# Mutations in a nanobody designed against IbaG

The target is the acid stress protein IbaG from Buchnera aphidicola.

Target sequence: MQLDKIQNTIKNQLNLKKVLISNHNNHFLITAIGNSFIGMNSLKRQKSIYKILMPYFLTKEIHAVQIQAYTVSEWDQKKFNEK

Starting nanobody (numbered sequentially along the chain, as is the target): QVQLQESGGGLVQAGGSLRLSCAASGGSISKYDIAWFRQAPGKAREFAAGIYTLVDVTDYEDSVKGRFTISRDNAKNTMYLQMNSLKPEDTAVYYCAAKPPLPFTRVSDEGDFEYWGKGTQVTVSS

Modelled complex:
């Protein structure tokens, strides 16, 4: 399974600024950033990514997934607060 | 609190068909992931079919794929399992179940299910 391909698929289909996927001990953390999430609550954002990942989930190529989905301003604020 | 009750089980000849129903009360099944599990004599309960509600996708155990069809009727608050081309190895108690429809939880993981029916016996004779 190629993570870069999955990153690009999520980014392109949802028209996002940035998607990062990390894998630690079969746990996938997906960080997705883009203004397509404006007006969406956390569940709706996760649903949009979940739809894209469903083929990989059904084939069991993906097991545990954590999604962090931000608008651009939410991401900028998060990075500012972590300084 | 959702309550589930199966019906439609019985004795059927190999090659035959049977349709199971699972009526829900106390809550709407449209809000839940739903599944059918089955338990053959002396064996662990195993997944047969399920629906991922957030994305409206079905999943099936390999041994039933192409023969069983899970469906639901939200207006009647009922889920169904259409079982075709039945085999003696399909003999089991069949349970319907419902769980919260959280992303990335599997309808095949019985431990994630909060609500269970009492089961209905399906017996397939050769």
């Amino acid at each position: 399974m190629q993570l870069d391909k999955i990153q690009n698929t999520i980014k392109n289909q949802l028209n996002l600024k940035k998607v990062l996927i990390s894998n630690h001990n079969n746990h996938f953390l997906i960080t997705a950033i883009g203004n397509s999430f404006i007006g969406m609550n956390s569940l709706k954002r996760q649903k949009s990514i979940y739809k894209i990942l469903m083929p990989y989930f059904l084939t069991k190529e993906i097991h545990a997934v954590q999604i962090q989905a931000y608008t651009v301003s939410e991401w900028d604020q998060k990075k500012f607060n972590e300084k | 609190q959702v309550q589930l009750q199966e019906s439609g089980g019985g004795l059927v000849q190999a090659g035959g068909s049977l349709r199971l129903s699972c009526a829900a009360s106390g809550g709407s099944i449209s809000k839940y992931d739903i599944a059918w599990f089955r338990q053959a004599p002396g064996k662990a309960r195993e997944f047969a079919a399920g629906i991922y509600t957030l994305v409206d996708v079905t999943d099936y155990e390999d041994s039933v794929k192409g023969r069983f069809t899970i469906s639901r009727d939200n207006a009647k608050n009922t889920m169904y399992l259409q079982m075709n081309s039945l085999k003696p190895e399909d003999t089991a108690v069949y349970y319907c179940a419902a769980k919260p429809p959280l992303p990335f939880t599997r309808v095949s993981d019985e431990g994630d299910f909060e609500y269970w029916g009492k089961g209905t016996q399906v017996t397939v004779s050769s």

All structures and binding changes come from a computational model that evaluates predicted interfaces, and none is measured.

## 1. Tyr52Leu, Pro103Gly, Arg106Thr

Computationally, the binder carrying Tyr52Leu, Pro103Gly and Arg106Thr compares unfavorably with the template, the best design so far and here the starting nanobody. In the template, Tyr52 of CDR2 rests on target Met54, Phe57 and Leu58. In CDR3, Pro103 meets target Leu43 and Tyr50, while Arg106 lies against target Phe57 and hydrogen-bonds to the backbone of Phe57 and Ile62. The variant cannot be placed reliably. Smaller side chains may cover these surfaces poorly, but their effects are inseparable.

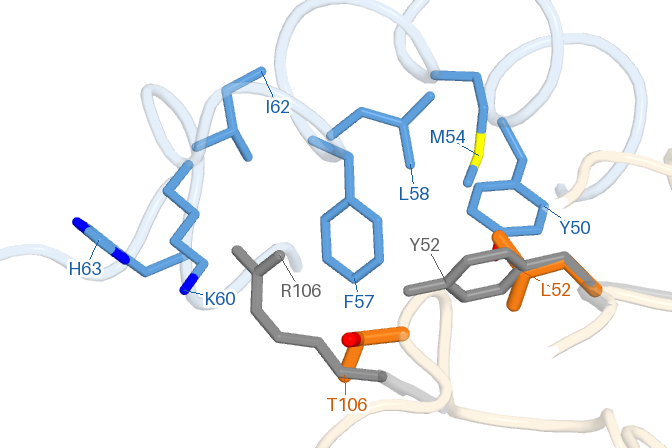
Arg106Thr and Tyr52Leu are overlaid on the template pose near target Met54, Phe57 and Ile62, with old side chains gray, new ones orange and target residues blue. These views use one predicted model apiece and draw its polar contacts as dashes; some don't hold up in repeat predictions, and the text doesn't count them.

## 2. Leu54Tyr, Arg106Thr, Glu110Pro

The predicted outcome of Leu54Tyr, Arg106Thr and Glu110Pro is a loss of binding, and the template is kept. Binder Leu54, in CDR2, originally hydrogen-bonds through its backbone to target Lys47, while Glu110 of CDR3 has no stable contact. No dependable pose emerges. Threonine, shared with variant 1, may be too short to replace the arginine's interactions.

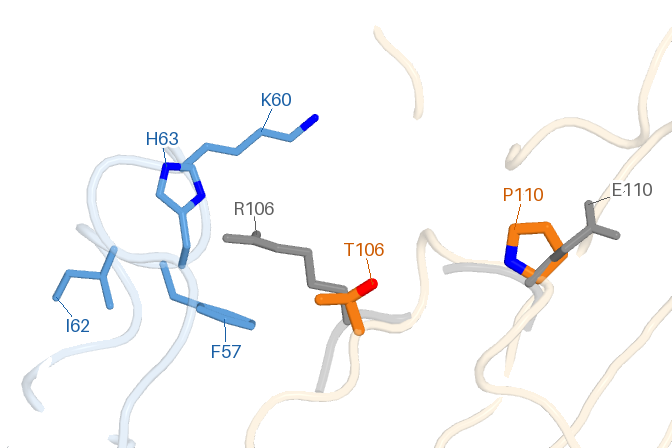
Arg106Thr and Glu110Pro are overlaid on the template pose, with target Phe57, Lys60, Ile62 and His63.

## 3. Thr105Ser

Relative to the template, Thr105Ser makes the nanobody a better predicted binder, and this variant becomes the template. Thr105 of CDR3 only grazes target Tyr50 and Phe57, whereas serine settles against Ala64 in a target strand. Its neighbors gain backbone-to-backbone hydrogen bonds, binder Phe104 with target Val65 and binder Arg106 with target His63. Arg106 also forms a further hydrogen bond to His63.

Removing threonine's methyl group probably lets CDR3 pair with the strand edge. This appears to outweigh losing binder Leu54's bond to Lys47, Pro103's contact with Tyr50 and Phe104's contact with Leu53.

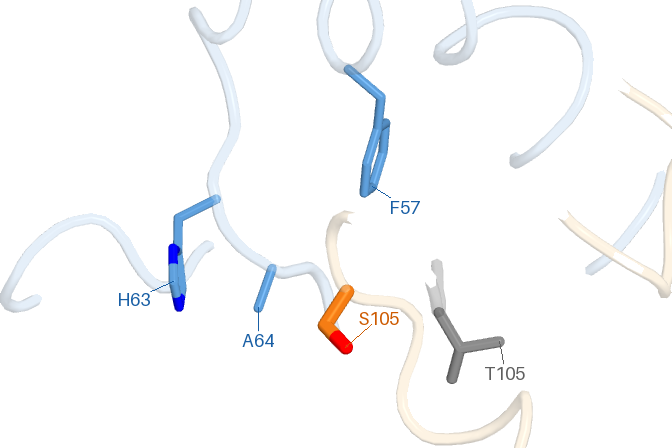
Thr105Ser is shown with target Phe57, His63 and Ala64.

## 4. Leu54Tyr, Lys99Arg, Arg106Leu

If the binder undergoes Leu54Tyr, Lys99Arg and Arg106Leu, its complex is expected to form much less readily, so the template stays. There, binder Leu54 touches target Leu43, and Lys99 of CDR3 has no steady partner. Binder Arg106 lies along target Phe57, Lys60, Ile62 and His63, hydrogen-bonding to all but Phe57. Leucine cannot make side-chain hydrogen bonds, but without a credible pose the loss cannot be assigned to it.

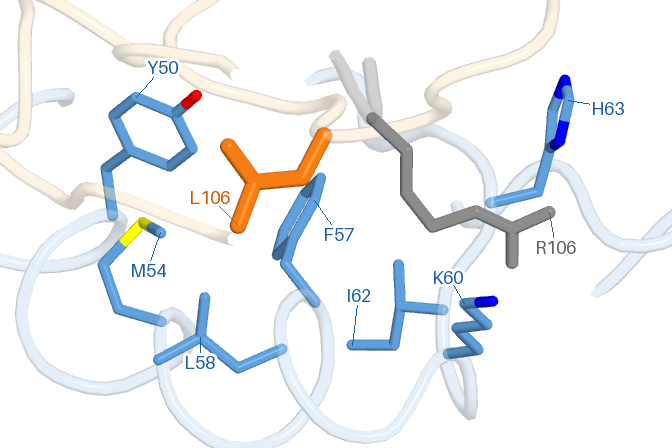
Arg106Leu is overlaid on the template pose near target Phe57, Lys60, Ile62 and His63.

## 5. Leu54Tyr, Leu102Gly, Arg106Leu

After Leu54Tyr, Leu102Gly and Arg106Leu, the binder shows a large predicted loss in affinity, and the mutations are dropped. Leu102 of CDR3 merely brushes target Leu43 and Gln46 in the template, so glycine removes little contact. The variant's position is uncertain, and the pair shared with variant 4 is the likelier cause.

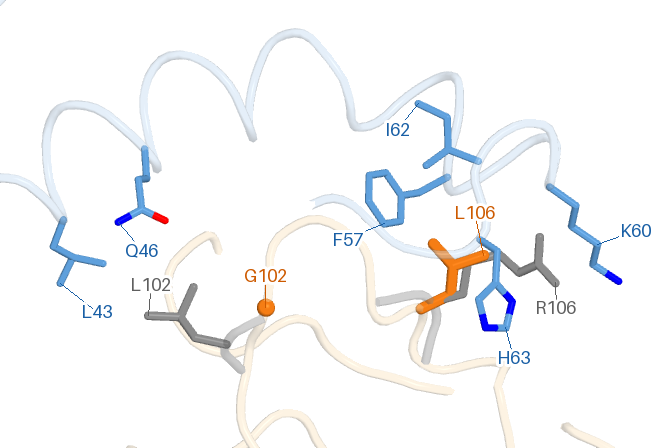
Arg106Leu and Leu102Gly are overlaid on the template pose, with target Leu43, Gln46, Phe57 and His63.

## 6. Leu54Tyr, Pro101Asp, Arg106Leu

The Leu54Tyr, Pro101Asp and Arg106Leu variant is predicted to bind far worse and is set aside. Pro101 of CDR3 has no lasting target contact in the template, and the variant again lacks a reliable pose. The recurring loss implicates Leu54Tyr, Arg106Leu or their combination.

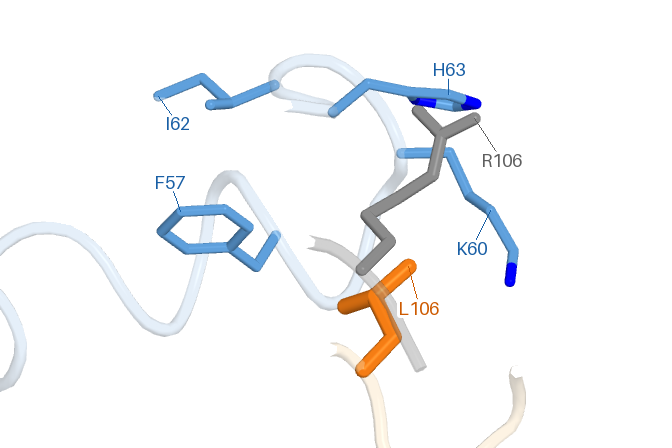
Arg106Leu is shown with target Phe57, Lys60, Ile62 and His63.

## 7. Pro103Val, Arg106Leu

Computationally, the binder carrying Pro103Val and Arg106Leu compares very favorably with the template and replaces it. Binder Pro103 skims target Val65, while valine has no steady contact. Leu106 gives up arginine's polar side-chain interactions and its contact with target Ile62, but still rests on Phe57, Lys60 and His63 and keeps the backbone bond to His63. Elsewhere, binder Asp59 gains a salt bridge with target Lys60, Leu54 gains contact with target Lys47, and Asp109 loses a hydrogen bond to target His63.

Leucine plausibly suits the Phe57 ring while removing a positive charge beside Lys60, and replacing proline may relax the loop. Neither mutation can take sole credit, but Leu106 is evidently acceptable in this setting.

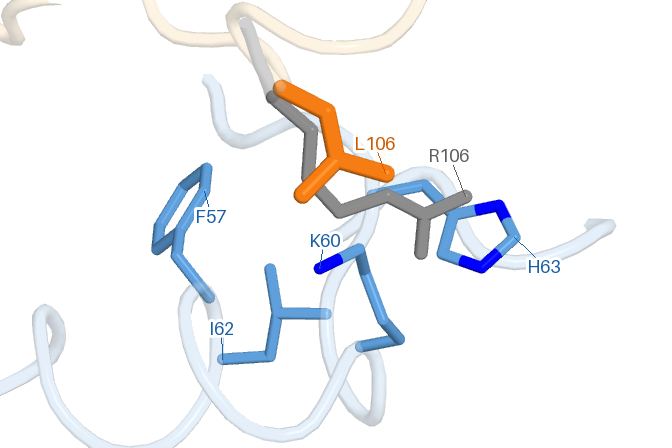
Arg106Leu is shown beside target Phe57, Lys60, Ile62 and His63.

## 8. Leu54Ser, Leu102Ile, Phe104Ser

The computed outcome of Leu54Ser, Leu102Ile and Phe104Ser is a large loss of binding, leaving the template unchanged. There, binder Leu54 covers Leu43, Lys47 and Tyr50 on a target helix, and Leu102 is peripheral. Binder Phe104 contacts target Gln46, Tyr50, Val65 and Ile67, bridging helix and strand. The variant has no trustworthy pose. Small polar serines probably leave this largely nonpolar surface uncovered.

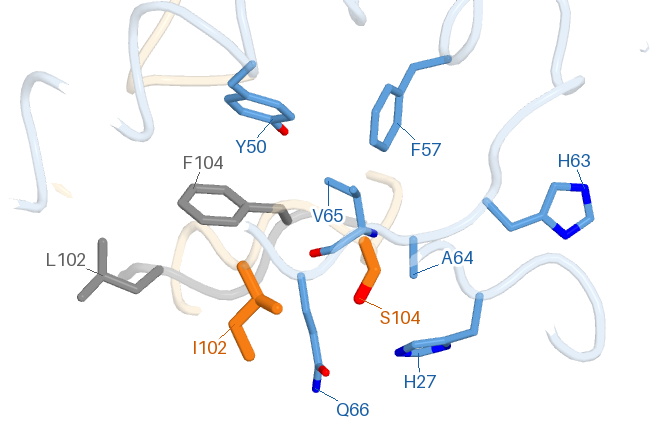
Phe104Ser and Leu102Ile are overlaid on the template pose, with target Tyr50, Phe57 and Val65.

## 9. Lys31Thr, Leu54Tyr

Relative to the template, Lys31Thr and Leu54Tyr make the nanobody a much poorer predicted binder, and neither is retained. Position 31, in CDR1, has no stable target contact before or after. Binder Tyr54 touches the same target residues as leucine, Leu43, Lys47 and Tyr50, so the contacts do not explain the loss.

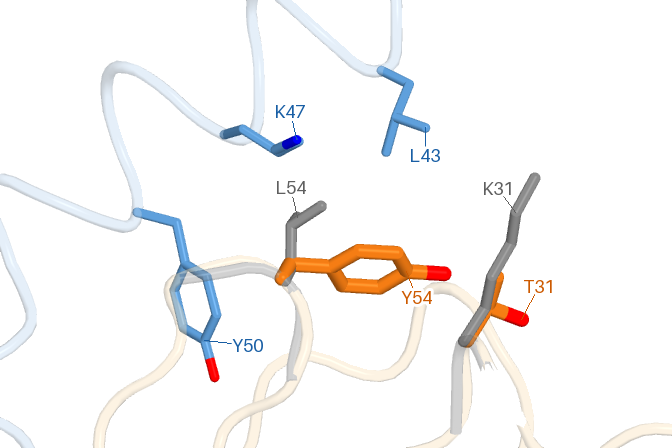
Leu54Tyr and Lys31Thr are shown with target Leu43, Lys47 and Tyr50.

## 10. Lys99Arg, Pro101Asp, Gly111Ser

If the binder undergoes Lys99Arg, Pro101Asp and Gly111Ser, its complex is expected to form more readily, and this variant becomes the template. None of these CDR3 positions contacts the target steadily, before or after. Binder Leu102 now rests on target Leu43, while Phe104 loses touch with target Ile67. An indirect effect on loop shape is plausible, although no single mutation can be credited.

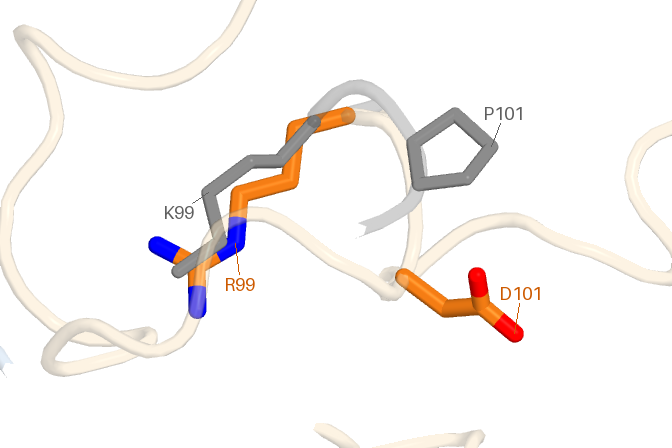
Lys99Arg and Pro101Asp are shown, with no target residue close enough to draw.

## 11. Val107Leu

After Val107Leu, the binder shows predicted parity in affinity with the template, which is kept. Neither side chain at this CDR3 position engages the target consistently, so the extra carbon probably has nothing to act on.

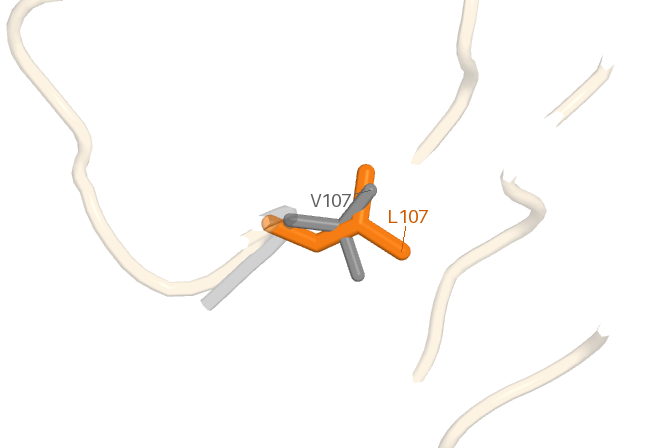
Val107Leu is shown, with no target residue near enough to appear.

## 12. Leu54Tyr, Leu102Gly

The Leu54Tyr and Leu102Gly variant is predicted to bind about as well as the template and is not adopted. Of leucine's target partners, binder Tyr54 keeps Lys47 but loses Leu43 and Tyr50. Gly102 only grazes target Leu43, and binder Val55 leaves target Tyr50. In exchange, binder Asp101 forms a salt bridge with target Lys47, which Phe104 now also touches. These changes may offset each other, and the contrast with variant 9 suggests that tolerance of Tyr54 depends on the surrounding sequence.

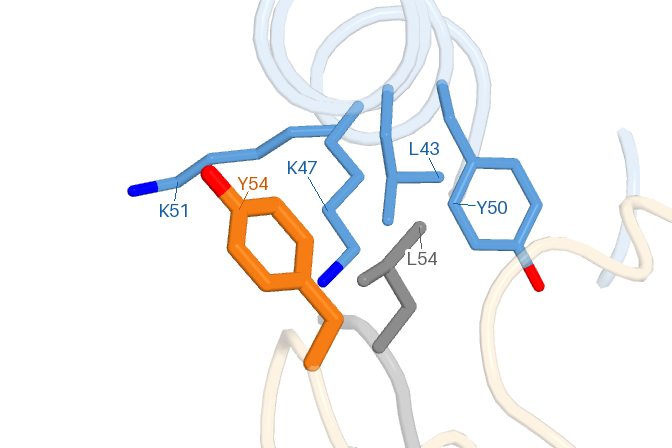
Leu54Tyr is shown with target Leu43, Lys47, Tyr50 and Lys51.

## 13. Leu106Gly

Computationally, the binder carrying Leu106Gly compares unfavorably with the template, which stays. Glycine retains the backbone hydrogen bond to target His63 but loses the packing against Phe57, Lys60 and His63. This single mutation suggests that backbone pairing works best with a side chain covering the adjacent surface.

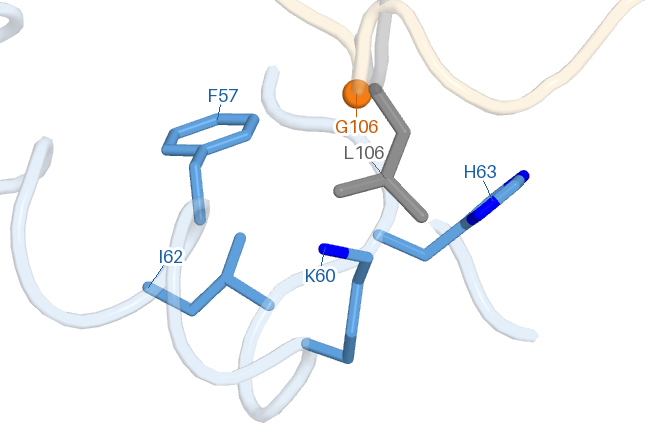
Leu106Gly is shown with target Phe57, Lys60, Ile62 and His63.

## 14. Asp59Tyr, Phe104Thr

The predicted outcome of Asp59Tyr and Phe104Thr is a large loss of binding, and both are discarded. In the template, Asp59 of CDR2 touches target Leu58 and pairs with the charge of Lys60. Binder Phe104 lies against target Gln46, Tyr50 and Val65. The variant cannot be positioned with confidence. Tyrosine lacks the charge for a salt bridge and threonine lacks the ring's broad surface, so either could be responsible.

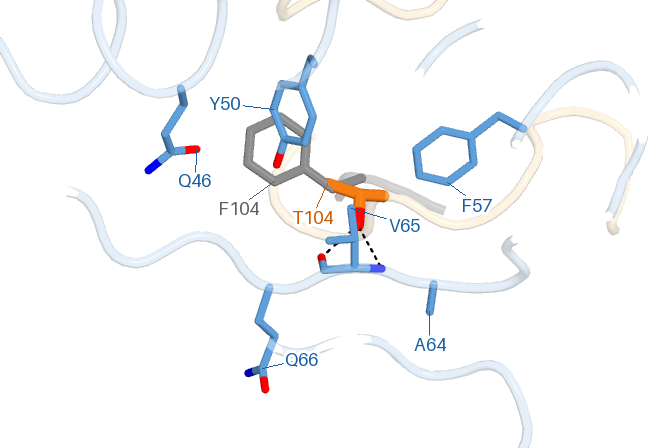
Phe104Thr is shown with target Gln46, Tyr50, Phe57 and Val65.

## 15. Leu54Tyr, Leu102Gly, Glu114Asp

Relative to the template, Leu54Tyr, Leu102Gly and Glu114Asp give a roughly equivalent predicted binder, so the template stands. As in variant 12, packing on target Leu43 and Tyr50 recedes while binder Asp101 and Phe104 engage target Lys47. Position 114 of CDR3 has no steady contact with either acidic side chain, and shortening it appears neutral.

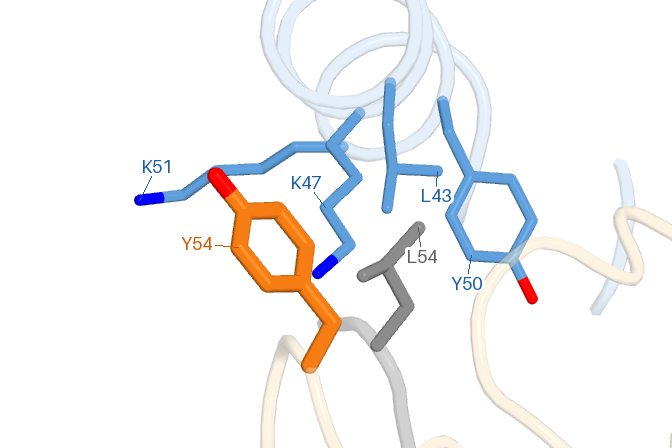
Leu54Tyr is shown beside target Leu43, Lys47, Tyr50 and Lys51.

## 16. Tyr52Trp

If the binder undergoes Tyr52Trp, its complex is expected to form far less readily, and the template is retained. Binder Tyr52 sits against the helical target residues Met54 and Phe57. With tryptophan no reliable pose is found, suggesting that the larger ring system fits this site poorly despite being aromatic.

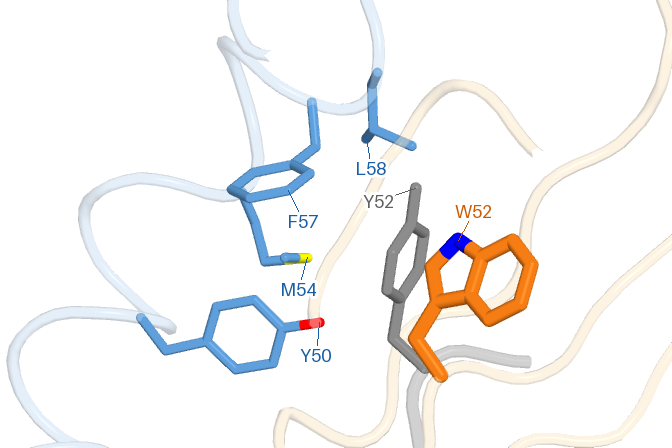
Tyr52Trp is overlaid on the template pose, with target Tyr50, Met54, Phe57 and Leu58.

## 17. Val103Phe, Ser105Asn

After Val103Phe and Ser105Asn, the binder shows a predicted loss in affinity, and neither is kept. Binder Val103 at most brushes target Val65, and phenylalanine finds no stable partner. Asn105 trades serine's close contact with target Ala64 for glancing ones with Tyr50, Phe57, His63 and Ala64. The resemblance to Thr105 suggests limited room here, although Phe103 may also contribute.

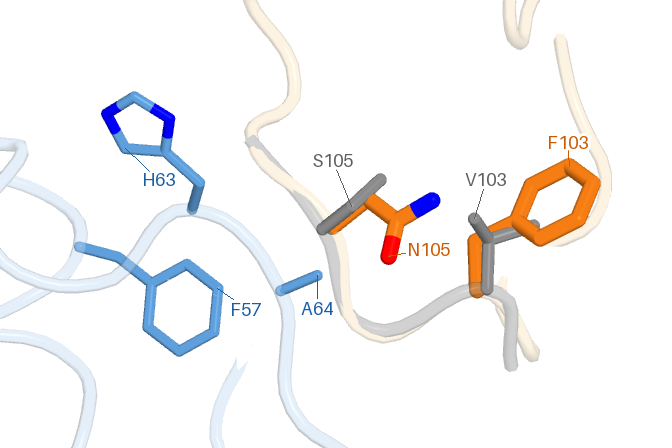
Ser105Asn and Val103Phe are shown with target Phe57, His63 and Ala64.

## 18. Tyr52Gly, Ser105Gly, Ser108Gly

The Tyr52Gly, Ser105Gly and Ser108Gly variant is predicted to bind far worse, and the template remains. The mutations remove the binder side chains that rest on target Met54 and Phe57 (Tyr52), meet Ala64 (Ser105) and graze Lys60 (Ser108). No convincing pose results. Lost packing and greater loop flexibility could both contribute.

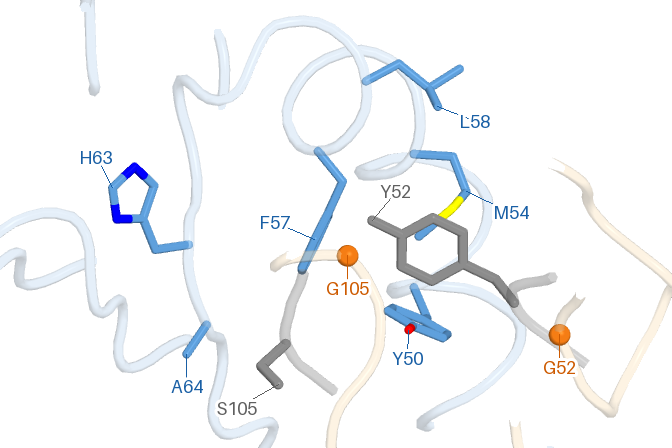
Ser105Gly and Tyr52Gly are overlaid on the template pose, with target Met54, Phe57 and Ala64.

## Final design and target preferences

The best design is variant 10, carrying Lys99Arg, Pro101Asp, Pro103Val, Thr105Ser, Arg106Leu and Gly111Ser. It has a confidently modelled interface and is predicted to bind far better than the starting nanobody.

Final sequence: QVQLQESGGGLVQAGGSLRLSCAASGGSISKYDIAWFRQAPGKAREFAAGIYTLVDVTDYEDSVKGRFTISRDNAKNTMYLQMNSLKPEDTAVYYCAARPDLVFSLVSDESDFEYWGKGTQVTVSS

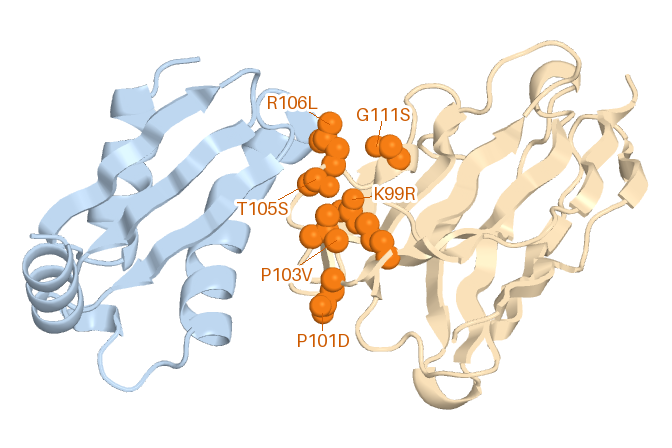
The final complex is shown with the target pale blue, the binder pale orange and side chains that differ from the start as orange spheres.

The predictions favor a binder that covers the target's helical surface with nonpolar side chains and pairs its backbone with target His63 and Val65. In CDR2, this means Tyr52 against target Met54 and Phe57, with Leu54, Val55 and Val57 spanning the surface from target Leu43 to Leu58. Acidic Asp59 complements target Lys60. In CDR3, the favored pattern is an aromatic Phe104 against target Tyr50 and Val65, a small Ser105 at target Ala64 and a hydrophobic Leu106 on target Phe57. Binder Leu102 adds contact with target Leu43 but can be lost alongside Leu54Tyr.

Single mutations argue against tryptophan at binder position 52, threonine at 105 and glycine at 106. With less certainty, combined mutations argue against smaller residues at 52, small polar residues at 104, asparagine at 105 and loss of the charge at 59. Tyrosine at 54 is at best neutral in the combinations modelled.